The chemical problem at this site was to cover an exposed nonpolar patch of leucine, phenylalanine and methionine side chains while accommodating the lysines and other polar groups around it. The target was a PTS EIIB type-2 domain-containing protein from the Terrabacteria group, possibly a single domain of it, and the binder was a helical minibinder of 78 residues. Binding was never measured, and all structures and outcomes described here were computed.

Target sequence: MKLAAVCGSGLGSSFMVEMNIKTILKELGLEEVDVQHYDVGSAAPELADMFFVGGDLADSTTHLGNVTVLESIIDMDELREKVTAVVKAAGLLA

Starting binder sequence: SPEEEEEEEEALRLLREGFGGEFEFFIRFFFRLLRNAGFTERELFEALRRNFRRYFPDRSEEFIEKMARVFIREVLAQ

Modelled complex:
Amino acid sequence: MKLAAVCGSGLGSSFMVEMNIKTILKELGLEEVDVQHYDVGSAAPELADMFFVGGDLADSTTHLGNVTVLESIIDMDELREKVTAVVKAAGLLA
Amino acid sequence: SPEEEEEEEEALRLLREGFGGEFEFFIRFFFRLLRNAGFTERELFEALRRNFRRYFPDRSEEFIEKMARVFIREVLAQ
Repeated sequence: MKLAAVCGSGLGSSFMVEMNIKTILKELGLEEVDVQHYDVGSAAPELADMFFVGGDLADSTTHLGNVTVLESIIDMDELREKVTAVVKAAGLLA
Repeated sequence: SPEEEEEEEEALRLLREGFGGEFEFFIRFFFRLLRNAGFTERELFEALRRNFRRYFPDRSEEFIEKMARVFIREVLAQ
């Protein structure tokens, strides 16, 4: 299973979200799940099974198919809830 | 050496530019990953290398590794 973060331009935002998703996966015991980040221009549907995107990018990322929109990229409670839901739906949690 | 110092200064300049006005916020964020989220310096180094390779595709792998080491040095100086 592959997850990806798409938010903001530059080095910081997408990378931060990627690392926060990895933190949550460590908490869940799912460290083998691949996590990457992309900018909007390099993101494509085949690159991940679920894309976590910043709210300002929701309209720009509809072509990716499976998108979870994050209202706040710094809200760990929101991110944990949404990552957990995605991995549960994929059958990775008991 | 003066050449190494110039390269490290260039690496830091590119990092500040790439992270933008929130550079200090990201430095503290990555410090907390090492301190509180169970990431090792090796894991952070590899993540930084992958990330920087994508954002600086015209730089040598040697320079990308230097950027990652410089960033970790800034993180650890917190």

In the starting model, the binder's first three helices and the loop between helices 2 and 3 covered target Leu11, Phe15, Met16 and Met19. Around these lay the target's helical Lys22, Thr23 and Lys26 and a strand carrying Gln36 and His37. Each step applied one or more substitutions to the best design so far.

In step 1, Phe25Trp/Phe39Tyr was predicted to make no appreciable difference to binding. Trp25, in helix 2, lay against target Met16 just as phenylalanine had. In the loop, Tyr39 gave up contact with target Lys22 but formed hydrogen bonds to Thr23 and the Met19 backbone. Elsewhere, binder Phe30 reached target Met19, binder Ala37 left target Thr23, and a backbone hydrogen bond between binder Gly18 and target Leu11 disappeared. These gains and losses may have offset one another, and the starting design was retained.

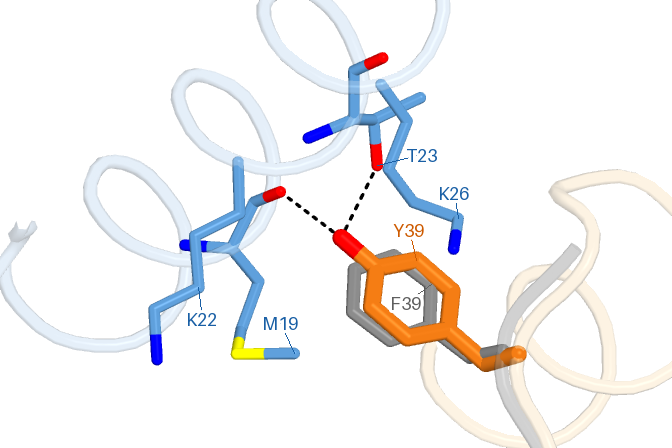
Phe39Tyr beside target Met19, Lys22, Thr23 and Lys26, with the old side chain in gray, the new one in orange and target residues in blue. Each close-up shows one of several predicted models, with close polar atoms joined by dashes; only those that persist from model to model count as bonds in the text.

Step 2 introduced Arg50Thr, which was computed to be about neutral for binding. Arg50, in helix 3, had placed a positive charge near target Lys22, whereas the short, uncharged threonine only grazed target Gln36. Removing the likely repulsion brought no net benefit, and the Gly18 hydrogen bond was again absent. The substitution was not kept.

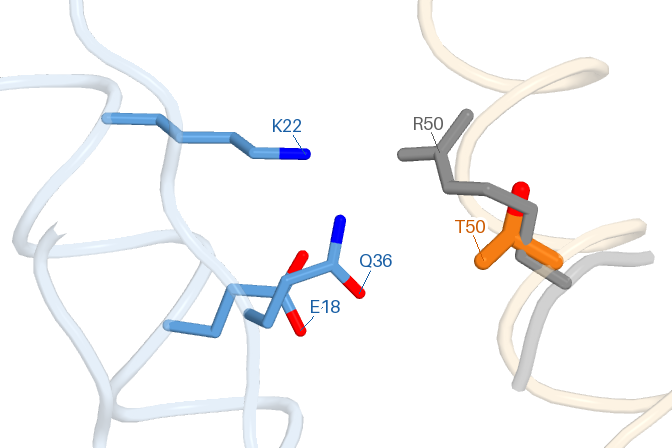
Arg50Thr with target Glu18, Lys22 and Gln36.

In the model for step 3, Phe39Trp/Ala47Arg/Asn51Ala appeared to leave the binder worse at binding the target. Trp39 stayed against target Met19, Lys22 and Lys26 and formed a hydrogen bond to Thr23. In helix 3, Ala51 kept asparagine's contact with target Phe15 but lost its hydrogen bond to His37. Ala47 had sat against target Phe15 and Met19, and its replacement left Phe15 and brought a positive charge close to Lys22. That mismatch was a plausible cause, although the step did not isolate it. The variant was discarded.

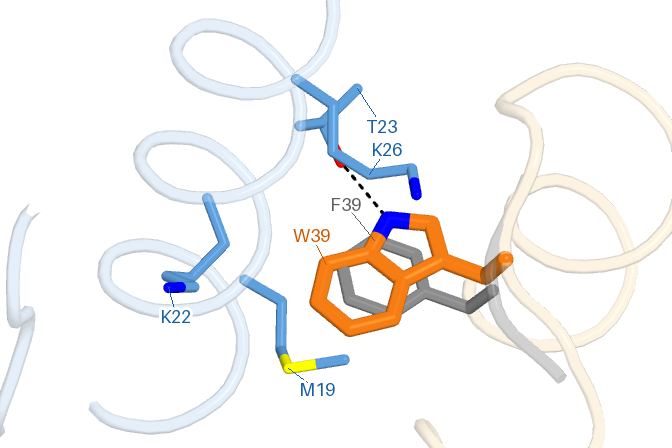
Phe39Trp with target Met19, Lys22, Thr23 and Lys26.

In step 4, Ala47Tyr/Phe52Trp was predicted to make the binder bind far worse. The variant could not be placed reliably on the target, so its contacts were unknown. Both substitutions enlarged helix 3 side chains that already touched the nonpolar patch, Ala47 at target Phe15 and Met19 and Phe52 at target Leu11. Crowding at either position could have been responsible, and neither substitution was kept.

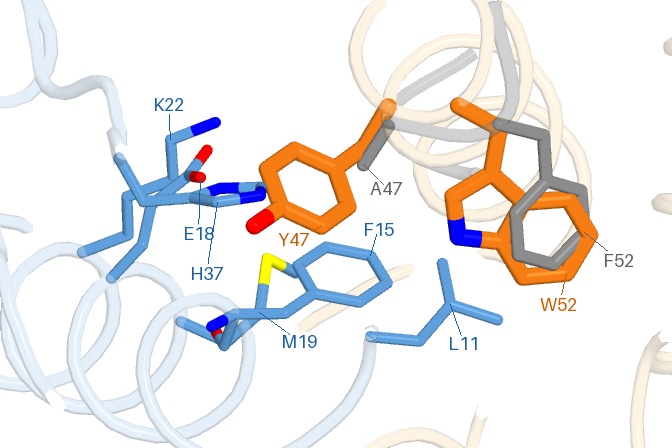
Ala47Tyr/Phe52Trp laid onto the earlier design's pose, with target Leu11, Phe15, Glu18, Met19, Lys22 and His37.

The substitution in step 5, Phe19Met, was modelled as destabilizing for binding. The ring of Phe19, in helix 1, had covered target Leu11 and Gly12, while methionine reached only Leu11. Glycine exposes the backbone, which a flat ring probably covered better than a flexible chain could. The Gly18 hydrogen bond was also lost, but that had happened in neutral steps too. Phenylalanine was retained.

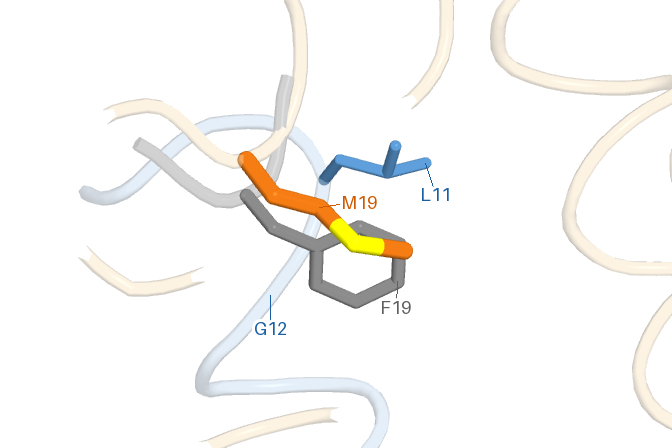
Phe19Met with target Leu11 and Gly12.

In step 6, Phe30Trp/Arg54Ser/Tyr55Gln appeared in the model to leave the binder less able to bind. Trp30, in helix 2, kept contact with target Phe15 and added Met19. In helix 3, Ser54 lost arginine's hydrogen bond to the target His37 backbone and its contact with Tyr38. Gln55 still touched target Leu11 but lacked tyrosine's packing and backbone hydrogen bond at Gly10. The shorter side chains may have loosened this end of the interface despite a new hydrogen bond from binder Arg50 to target Gln36, though a cost from Trp30 could not be excluded. The set was rejected.

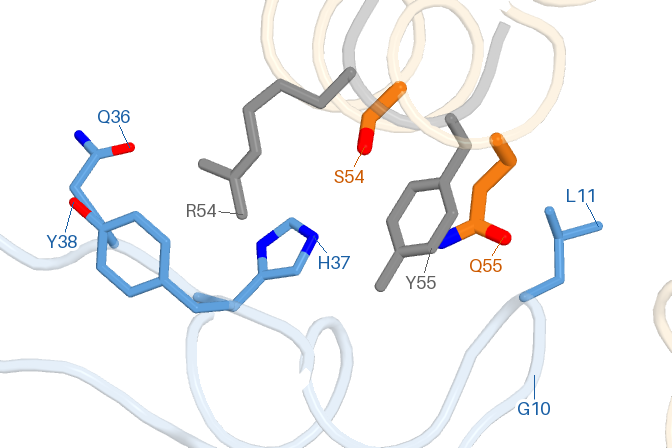
Tyr55Gln and Arg54Ser with target Gly10, Leu11, Gln36, His37 and Tyr38.

In step 7, Phe30Asn was predicted to weaken binding greatly. Phe30 had rested against target Phe15, and without it no dependable binding pose emerged. A small polar amide was presumably a poor partner for that aromatic surface, and it may also have disturbed the binder's own packing. Phe30 stayed in place.

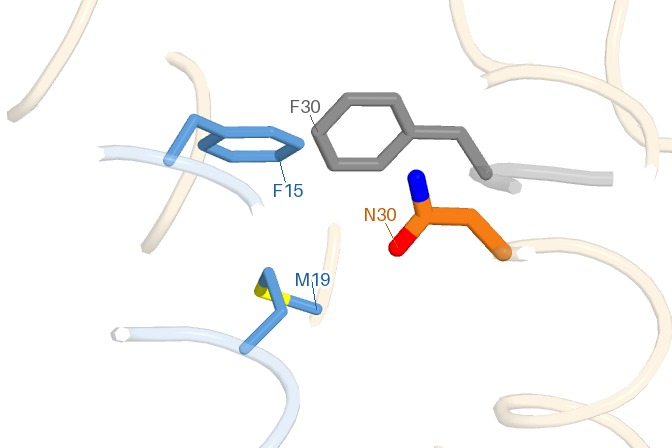
Phe30Asn with target Phe15 and Met19.

Step 8 introduced Phe56Tyr, which was computed to be essentially neutral for binding. Either ring, in the loop after helix 3, only brushed target Leu11, and the added hydroxyl found no partner on the target. The Gly18 hydrogen bond dropped out once more at no evident cost. The starting sequence remained the best design so far.

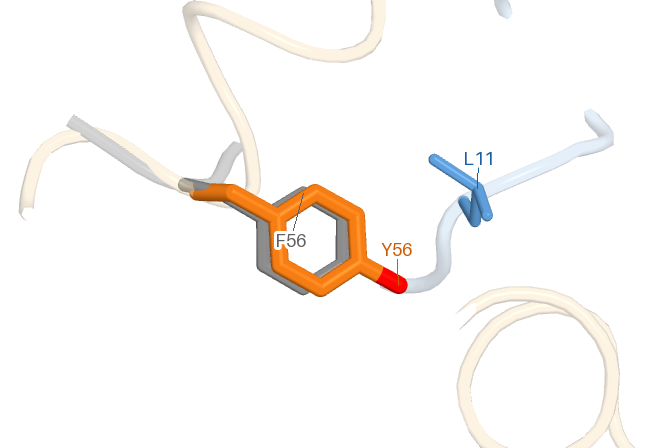
Phe56Tyr with target Leu11.

In the model for step 9, Asn51Ala alone appeared to leave the binder better at binding the target. Asn51 had touched target Phe15 and formed a hydrogen bond to His37. Alanine kept only the Phe15 contact, while binder Phe30 extended onto target Met19. The hydrogen bond was evidently dispensable, perhaps because a small, nonpolar, helix-favoring residue suited the surface of Phe15 better than an amide did. The result also suggested that Ala51 had not caused the decline in step 3. This variant became the best design so far.

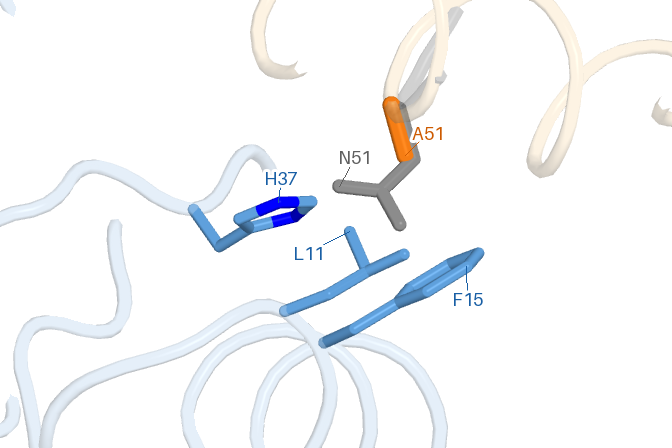
Asn51Ala with target Leu11, Phe15 and His37.

In step 10, Phe39Tyr/Arg50Phe/Ala51Tyr was predicted to make the binder bind much worse. Tyr51 reached target Leu11 and His37 as well as Phe15, but Phe50 lost arginine's contact with target Gln36 and Tyr39 held only target Met19. The salt bridge from binder Glu43 to target Lys26 also vanished. Since Tyr39 had been tolerated in step 1, the new rings on helix 3 were the likelier cause, possibly by propping the binder away from the target helix. The set was discarded.

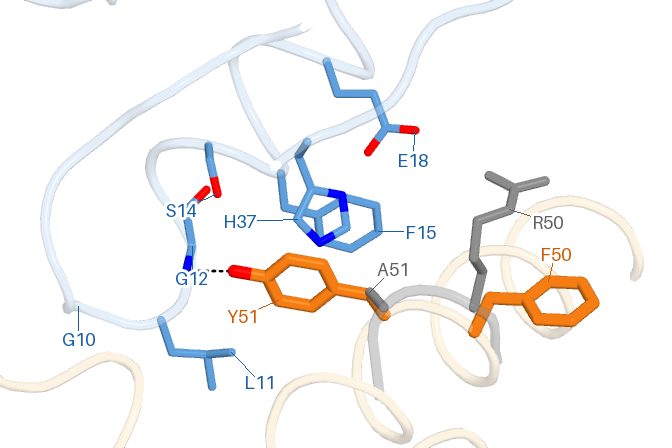
Ala51Tyr and Arg50Phe with target Gly10, Leu11, Gly12, Ser14, Phe15, Glu18 and His37.

The substitutions in step 11, Phe26Tyr/Phe39Trp/Arg54Lys, were modelled as stabilizing for binding. Tyr26, in helix 2, preserved phenylalanine's contacts with target Gly12 and Met16 and added a hydrogen bond to the Ser13 backbone. Trp39 lay along target Met19, Lys22 and Lys26 and formed a hydrogen bond to Thr23. Lys54 kept the bond to the target His37 backbone but lost arginine's contacts with Gln36 and Tyr38. Both new rings thus combined nonpolar cover with a polar group that found a partner, which may explain the gain, although no single substitution could be credited. All three were carried forward.

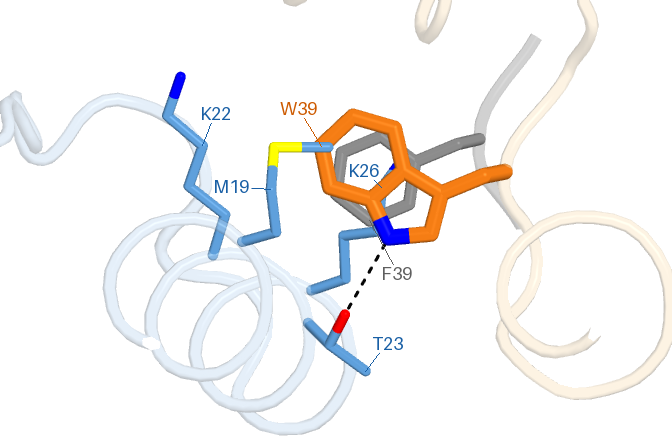
Phe39Trp with target Met19, Lys22, Thr23 and Lys26.

In step 12, Glu24Asp/Leu48Phe appeared in the model to improve binding further. Neither acidic residue at position 24, in helix 2, made lasting contact with the target. Phe48, in helix 3, met target Phe15 as leucine had. A ring may have fitted that aromatic neighbor more closely, but the unchanged contacts did not explain the gain or separate the two substitutions. The pair joined the best design so far.

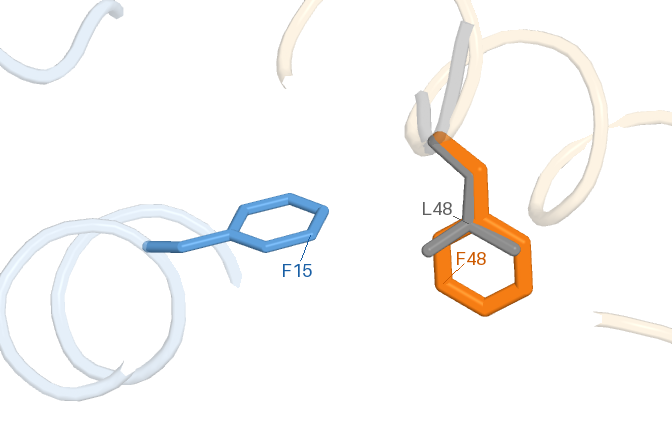
Leu48Phe with target Phe15.

In step 13, Arg50Tyr/Lys54Arg was predicted to make binding far weaker. In the best design so far, both Arg50 and Lys54 formed hydrogen bonds to target Gln36, and the variant had neither. Tyr50 made no persistent target contact, while Arg54 kept the bond to the target His37 backbone and touched Tyr38. Earlier designs had accommodated Arg54, and threonine at position 50 had been neutral, so suspicion fell on the bulky ring at 50, as in step 10. That reading remained untested, and the pair was rejected.

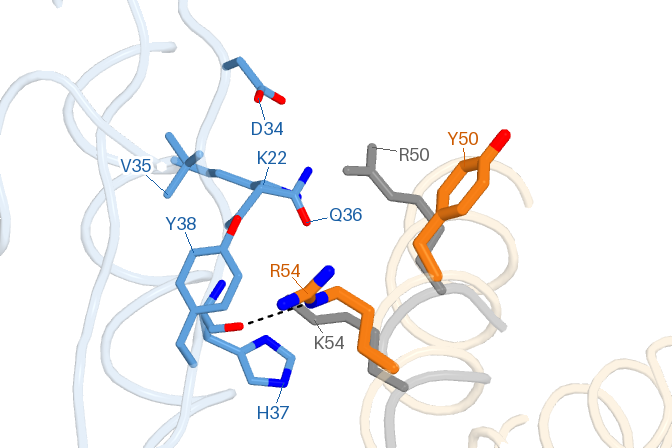
Lys54Arg and Arg50Tyr with target Lys22, Asp34, Val35, Gln36, His37 and Tyr38.

Step 14 introduced Phe52Leu, which was computed to be strongly destabilizing for binding. Phe52 had pressed against target Leu11, which leucine scarcely reached, and binder Phe19 lost a contact with target Phe15. Nonpolar character alone was apparently insufficient here, and the ring's size and shape probably supported the neighboring packing too. Phe52 was retained.

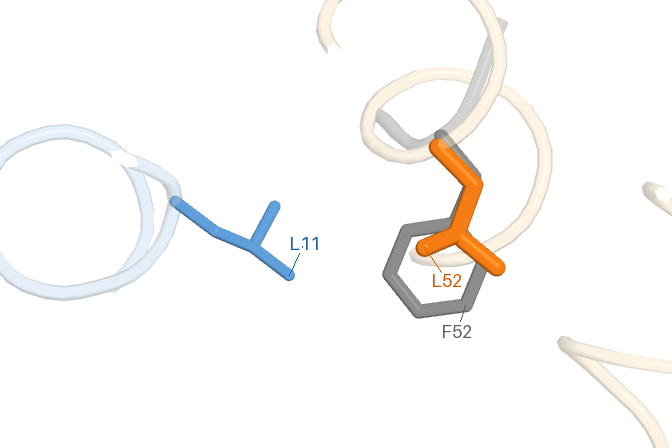
Phe52Leu with target Leu11.

In the model for step 15, Phe30His appeared to leave the binder much worse at binding the target. Histidine abandoned target Phe15 and Met19, instead touching Met16 and forming a hydrogen bond to Asn20. Binder Tyr26 lost its hold on target Gly12 and Ser13, and binder Leu34 came against target Met19, suggesting that the pose had shifted. Together with step 7, this implied that position 30 needed a nonpolar side chain, for which a new hydrogen bond was no replacement. The substitution was not kept.

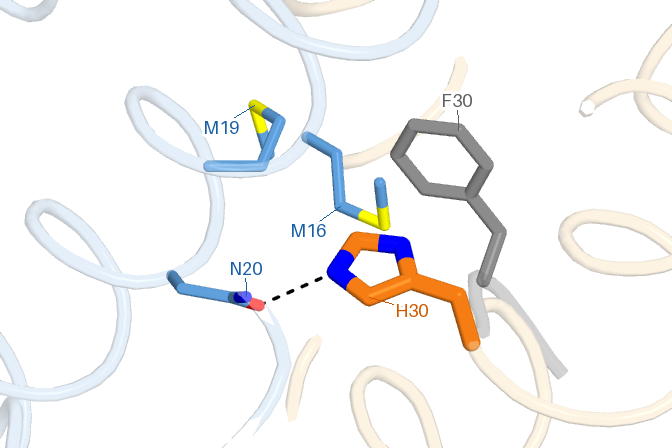
Phe30His, with the old binder laid onto the new pose, beside target Met16, Met19 and Asn20.

In step 16, Glu6Pro/Arg32Asn/Lys66Thr was predicted to leave binding about the same. These positions, in helices 1, 2 and 4, made no sustained target contact before or after substitution, which probably explained why even a proline was tolerated. The set was not adopted.

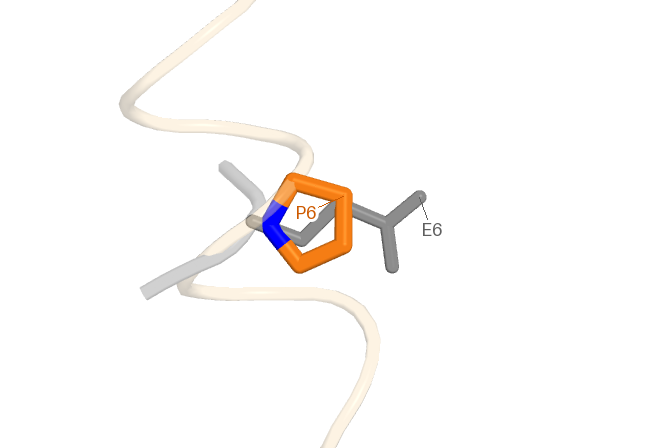
Glu6Pro, with no target residue close enough to be drawn.

The best design overall was that of step 12, which carried Glu24Asp/Phe26Tyr/Phe39Trp/Leu48Phe/Asn51Ala/Arg54Lys. It was predicted to bind far better than the starting design, and its interface was modelled with confidence.

Final binder sequence: SPEEEEEEEEALRLLREGFGGEFDFYIRFFFRLLRNAGWTERELFEAFRRAFRKYFPDRSEEFIEKMARVFIREVLAQ

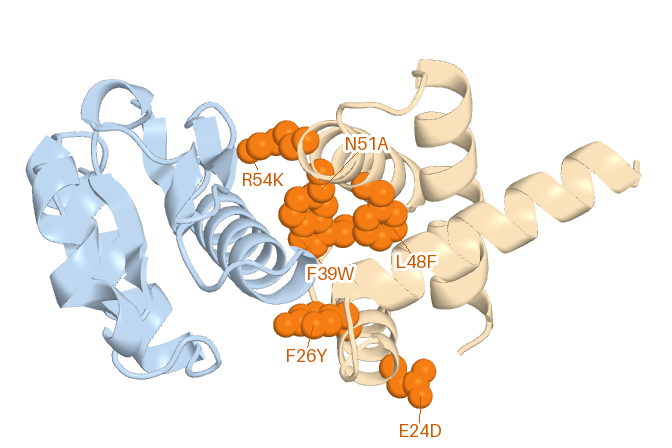
The whole final complex, with the target in pale blue, the binder in pale orange and side chains that differ from the start as orange spheres.

Overall, the predictions favored close nonpolar cover of target Leu11, Phe15, Met16 and Met19. Phenylalanine was preferred at binder positions 19, 30 and 52, each supported by single substitutions, and Phe25, Phe29, Leu33, Phe48 and Tyr55 completed the cover. Alanine suited position 51 against target Phe15, and every variant that enlarged Ala47 fared worse. At the margins, the favored design used rings able to form hydrogen bonds, Tyr26 toward the target Ser13 backbone and Trp39 toward target Thr23. It also set Glu43 against target Lys26 and extended Arg50 and Lys54 to the target strand, although these marginal features mostly lacked individual tests. The predictions argued against polar residues at position 30 and against giving up the rings at 19 and 52. On the weaker evidence of combined substitutions, they also disfavored bulky side chains at 47 and 51, aromatic ones at 50, and shortening 54 and 55 together.